Target, small ribosomal subunit protein bS18 from Chlamydia trachomatis serovar L2: MNRPVHNEHRRKRFAKKCPFVSAGWKTIDYKDVTTLKRFITERGKILPRRITGVSSRFQALLAQAVKRARHVGLLPFVGED

Starting antibody Fv: VH: QVQLVQSGAEVKKPGASVKVSCKASGYPFTGQRMHWVRQAPGQGLEWMGRISFFTDTIKYAPRLQDRVTMTRDTSTSTVYMELSSLRSEDTAVYYCARPYYKRGKGEWVWGQGTTVTVSS VL: DVVMTQSPLSLPVTLGQPASISCKSSQSLLDDDNEIYLNWFQQRPGQSPRRLIYKASIRVSGVPDRFSGSGSGTDFTLKISRVEAEDVGVYYCMQTFETTRTFGQGTRLEIK

The site centred on two target loops, Ile40 to Lys45 and the tail from Gly73 to the acidic Glu80 and Asp81. Heavy Phe54 lay across both, while heavy Arg33 and light Arg101 formed salt bridges with Asp81, and heavy Arg50 with Glu42. Binder residues are labelled heavy or light and numbered sequentially along each chain; unlabelled residues are the target's. Every binding verdict came from rating a predicted interface, so neither structures nor outcomes were measured.

The first mutant had arginine in place of heavy Trp108, tyrosine in place of light Glu35 and threonine in place of light Tyr54. Prediction placed it about level with the start, which remained the incumbent, or best design so far. The arginine traded tryptophan's hydrogen bond to the Glu80 backbone for one to Asp81, the tyrosine bonded to the Val78 backbone, and the threonine still touched Glu80.

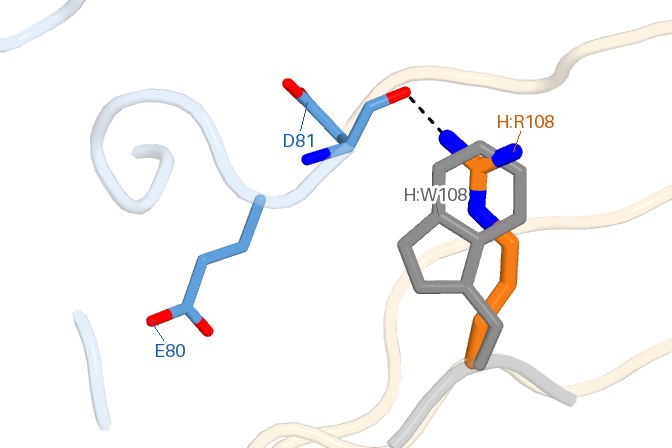
Arginine (orange) in place of heavy Trp108 (gray, overlaid on the new pose), with target Glu80 and Asp81 (blue). Each close-up shows one of several predicted models, with close polar atoms joined by dashes; the text follows the consensus of the predictions, so the two can differ.

Next came lysine in place of heavy Arg33, valine in place of heavy Lys102 and aspartate in place of light Tyr37; predicted binding diminished. The arginine had held Asp81, and the tyrosine had rested against Arg43, Val78 and Gly79. Either loss might have mattered, but the mutant could not be positioned reliably.

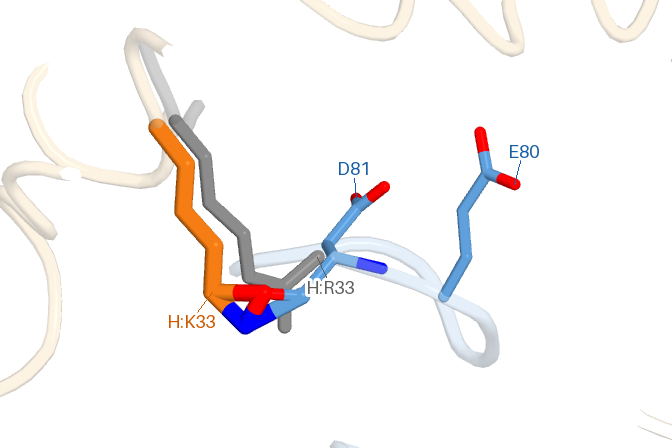
Lysine in place of heavy Arg33, with target Glu80 and Asp81.

With tyrosine in place of heavy Ser52, tryptophan in place of heavy Tyr101 and arginine in place of light Tyr54, modelled recognition roughly equalled the incumbent's. The new tyrosine reached Glu42 and Pro76, the larger tryptophan ring spread beyond Glu80 to Phe77 and Asp81, and the arginine paired with Glu80. Heavy Arg33 lost contacts, perhaps offsetting these gains.

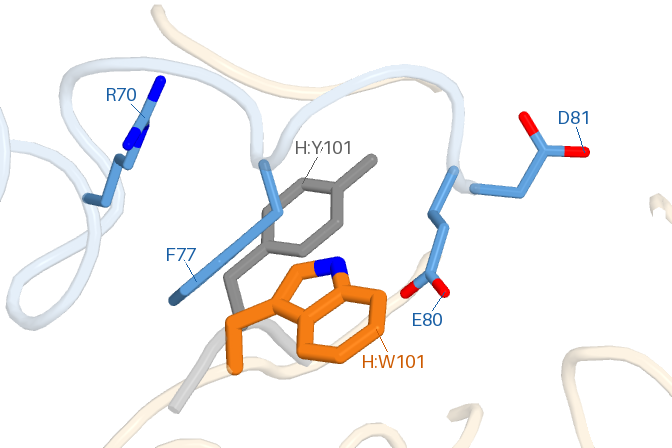
Tryptophan in place of heavy Tyr101, with target Arg70, Phe77, Glu80 and Asp81.

Introduced together, tyrosine in place of heavy Arg33, tryptophan in place of heavy Phe54 and phenylalanine in place of light Tyr37 were about neutral for predicted binding. The tyrosine kept arginine's contacts except the salt bridge, suggesting that this charge was dispensable. The tryptophan added Gly44, and the phenylalanine let go of Val78.

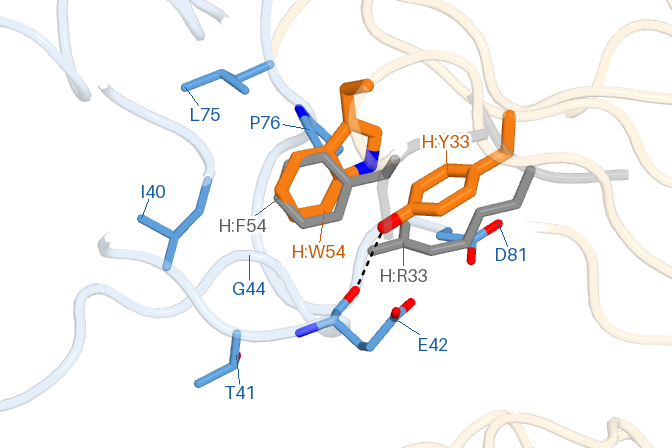
Tryptophan and tyrosine in place of heavy Phe54 and heavy Arg33, with target Ile40, Glu42, Pro76 and Asp81.

Serine in place of heavy Gly106 was computed to rank above the incumbent, and was carried forward. The glycine, in CDR-H3, had made no lasting contact, whereas serine touched Glu80 and hydrogen-bonded to it. A small hydroxyl suits a carboxylate, and replacing glycine may also have steadied the loop.

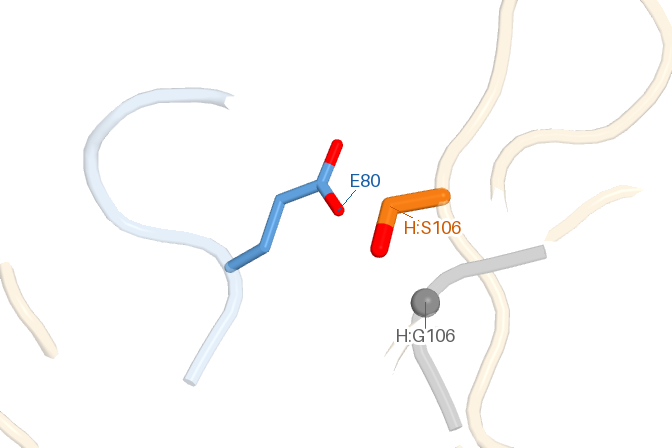
Serine in place of heavy Gly106, with target Glu80.

The next mutant took phenylalanine in place of heavy Thr55 and arginines in place of heavy Lys102 and heavy Lys105; modelled binding fell. Threonine had touched only Glu42, and the ring added Lys37, Ile40 and Thr41, while the arginines hardly engaged. Hydrogen bonds lost at heavy Gln32 and heavy His35 may have outweighed the extra packing.

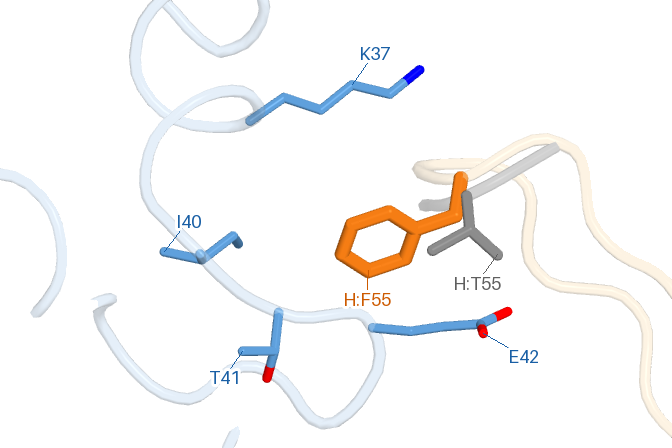
Phenylalanine in place of heavy Thr55, with target Lys37, Ile40, Thr41 and Glu42.

In the mutant with asparagines in place of heavy Pro28 and heavy Ser52, leucine in place of heavy Phe54 and isoleucine in place of light Phe97, predicted recognition was far poorer. The proline had leaned on Gly73 and heavy Phe54 had spanned both loops, but no trustworthy pose emerged to show what replaced those contacts.

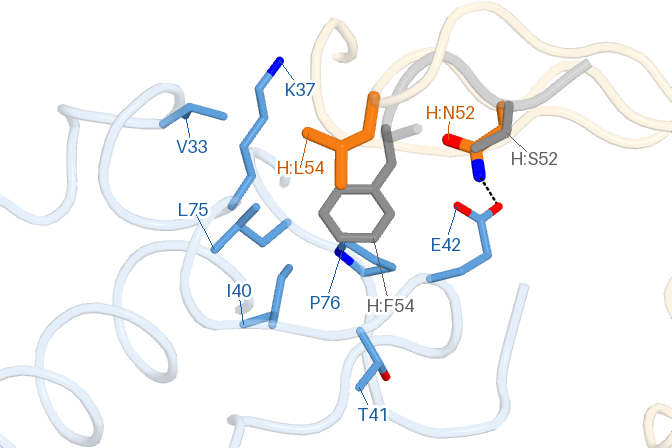
Leucine and asparagine in place of heavy Phe54 and heavy Ser52, with target Lys37, Ile40, Glu42 and Leu75.

Asparagine in place of heavy Ser52, phenylalanine in place of heavy Thr55, leucine in place of light Tyr37 and isoleucine in place of light Phe97 together slightly improved predicted binding. All four were kept. The pose shifted, and heavy Arg50 gained a salt bridge to Asp81. The new ring covered Lys37 and Ile40 to Glu42, the asparagine grazed Glu42, the leucine gave up Arg43, and the isoleucine preserved a backbone bond to it. Three of these swaps had appeared in losing mutants, so context probably mattered.

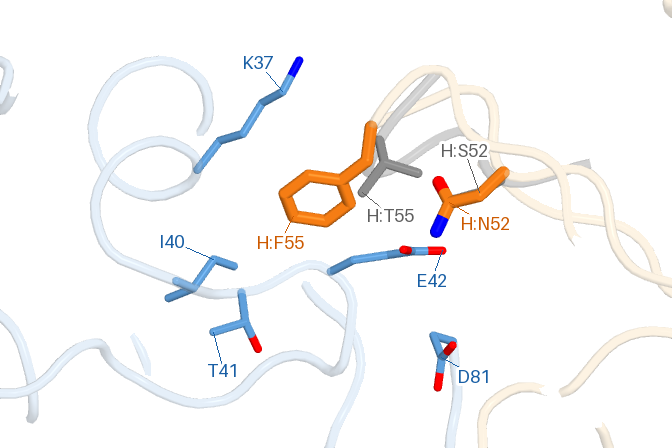
Phenylalanine and asparagine in place of heavy Thr55 and heavy Ser52, with target Lys37, Ile40, Glu42 and Asp81.

For glutamate in place of light Thr96, the prediction fell far below the incumbent. The backbone bond to Arg43 survived, but the contact with Gly79 went, as did the bridge from heavy Arg50 to Asp81. A longer, negative side chain probably fitted badly beside the acidic tail.

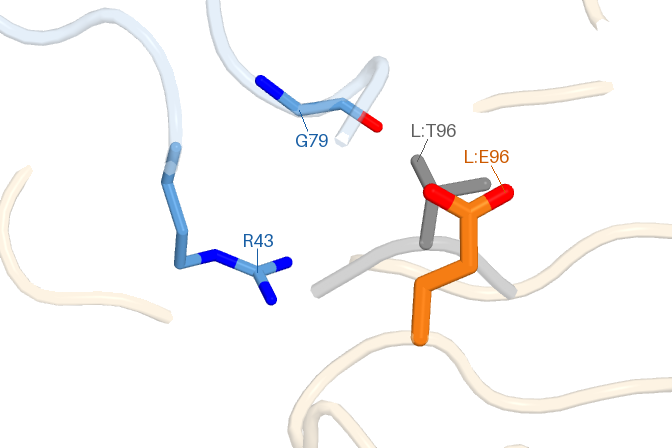
Glutamate in place of light Thr96, with target Arg43 and Gly79.

Another mutant combined leucine in place of heavy Arg33, tyrosine in place of heavy His35, methionine in place of heavy Arg103 and serine in place of light Asn39; expected binding dropped sharply. Heavy Arg33 and heavy His35 had bonded to the backbone of Glu80 and Asp81 respectively. Tyrosine might have crowded that spot, though the model was too uncertain to tell.

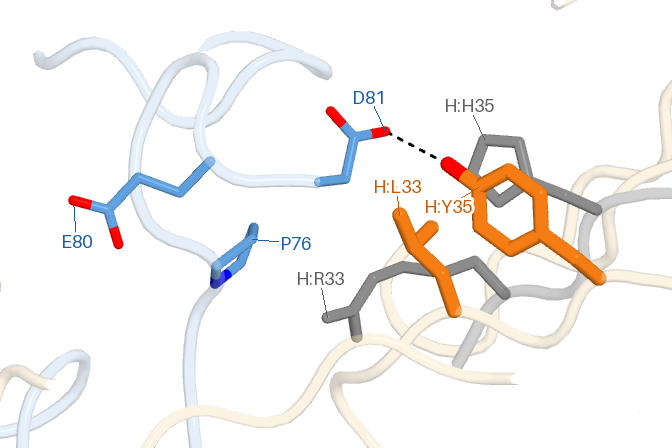
Leucine and tyrosine in place of heavy Arg33 and heavy His35, with target Pro76, Glu80 and Asp81.

With valine in place of heavy Gly31, leucine in place of heavy Phe54 and glycine in place of heavy Arg103, computed recognition about matched the incumbent, which stayed. Valine found a hydrophobic partner in Leu74. Leucine retained Lys37 but lost Val33 and Leu75, and glycine dropped a backbone bond to His71, so gains and losses may have cancelled.

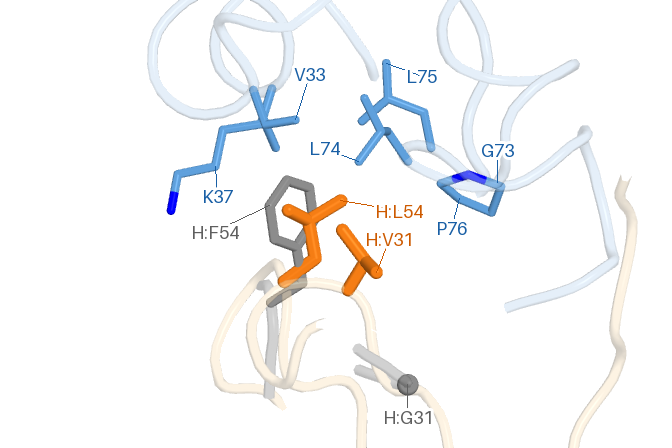
Leucine and valine in place of heavy Phe54 and heavy Gly31, with target Val33, Lys37, Leu74 and Leu75.

Leucine in place of heavy Phe54, valine in place of light Thr99 and proline in place of light Thr100 were a setback for predicted binding. Leucine lost Val33, valine lost faint contacts with Arg43 and Asp81, and proline stayed off the target. The pose moved and the bridge from heavy Arg50 to Asp81 broke, possibly because CDR-L3 was reshaped.

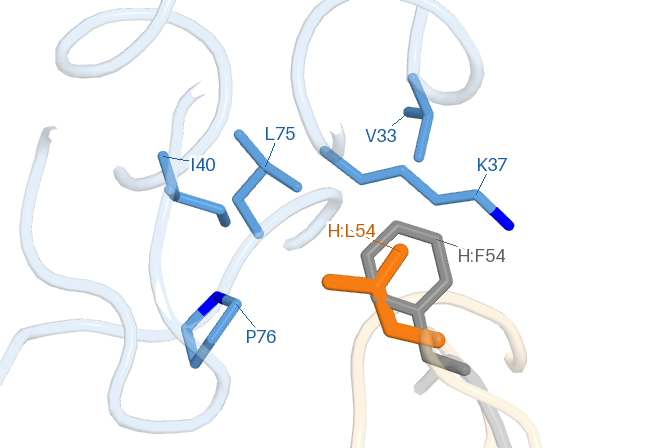
Leucine in place of heavy Phe54, with target Val33, Lys37 and Leu75.

Then came asparagine in place of heavy Thr30, serine in place of heavy Arg33, valine in place of heavy Pro99 and tyrosine in place of light Thr99. Modelling placed this mutant far below the incumbent. The proline and arginine had both engaged Glu80, but without a dependable pose the contacts could not explain the drop.

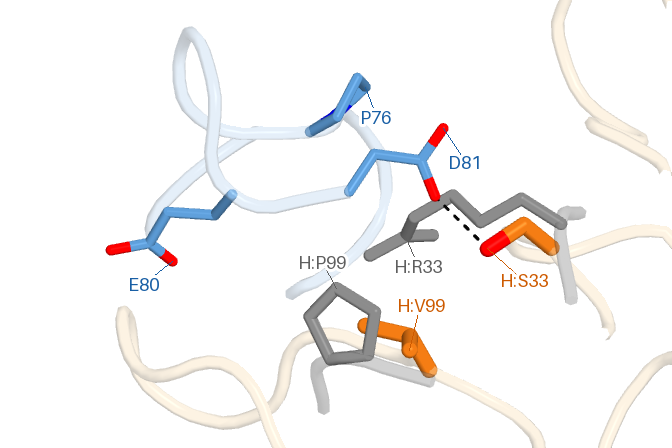
Serine and valine in place of heavy Arg33 and heavy Pro99, with target Pro76, Glu80 and Asp81.

A further mutant had valine in place of heavy Gly31, serine in place of heavy Arg33 and leucine in place of heavy Phe54; predicted binding was enhanced, and it became the incumbent. Valine again met Leu74, leucine held Lys37, and serine touched Asp81 without arginine's bond to Glu80. The earlier tie shared this valine and leucine, so the difference apparently lay in adding the serine, retaining heavy Arg103, or both. The contacts offered no clear reason.

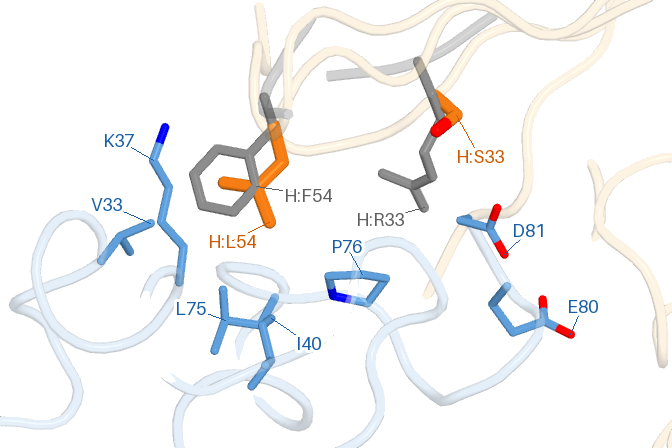
Leucine and serine in place of heavy Phe54 and heavy Arg33, with target Lys37, Leu75, Glu80 and Asp81.

With glutamine in place of heavy Leu54, serine in place of heavy Tyr101 and tyrosines in place of heavy Trp108 and light Asp31, modelled recognition was poorer. Glutamine bonded to the Leu74 backbone but stopped packing against Lys37, and serine exchanged the ring's hold on His71 for a bond to the Arg70 backbone. Heavy Tyr108 made no stable contact, while light Tyr31 reached Lys45 and Val78. The new contacts seemingly did not repay the lost packing.

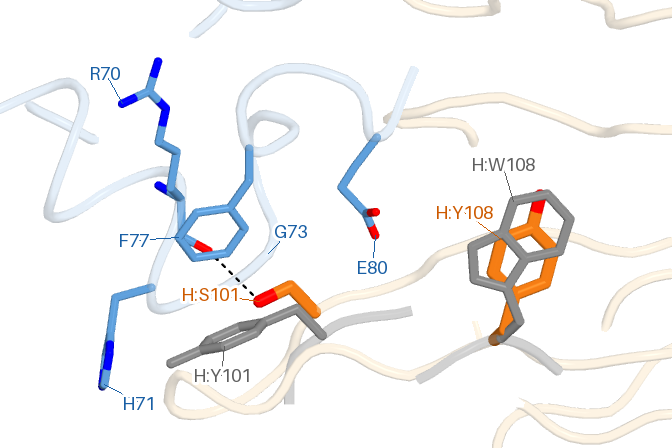
Serine and tyrosine in place of heavy Tyr101 and heavy Trp108, with target Arg70, His71, Phe77 and Glu80.

The best design therefore carried Val31, Ser33, Asn52, Leu54, Phe55 and Ser106 on the heavy chain, with Leu37 and Ile97 on the light. It was predicted to bind far better than the start, with moderate confidence in its interface.

Its sequence: VH: QVQLVQSGAEVKKPGASVKVSCKASGYPFTVQSMHWVRQAPGQGLEWMGRINFLFDTIKYAPRLQDRVTMTRDTSTSTVYMELSSLRSEDTAVYYCARPYYKRGKSEWVWGQGTTVTVSS VL: DVVMTQSPLSLPVTLGQPASISCKSSQSLLDDDNEILLNWFQQRPGQSPRRLIYKASIRVSGVPDRFSGSGSGTDFTLKISRVEAEDVGVYYCMQTIETTRTFGQGTRLEIK

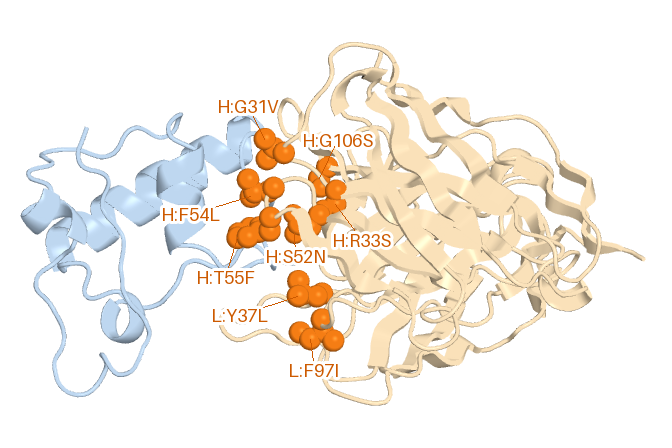
The final complex, target pale blue and binder pale orange, with side chains that differ from the start as orange spheres.

Overall, the predictions favored positive charges and hydrogen-bond donors around the target's acids: heavy Arg50 for Glu42 and Asp81, light Arg51 for Glu80, and light Arg101 and heavy His35 for Asp81. Serine at heavy 106 was the only gain isolated to one swap, although its Glu80 contact did not persist in the final model. Heavy 33 did not need a charge in every setting.

Around that polar core, they favored aromatic rings at heavy 55, over Ile40 to Glu42, and heavy 101, against His71 and Phe77, with aliphatic side chains at heavy 31 for Leu74 and heavy 54 for Lys37. Those preferences all came from combined swaps. Light 96 and light 97 held Arg43 through their backbones, and the clearest thing to avoid was glutamate in place of the small, neutral light Thr96. More tentatively, the predictions argued against disturbing heavy His35, heavy Pro99 or the bridge from heavy Arg50 to Asp81.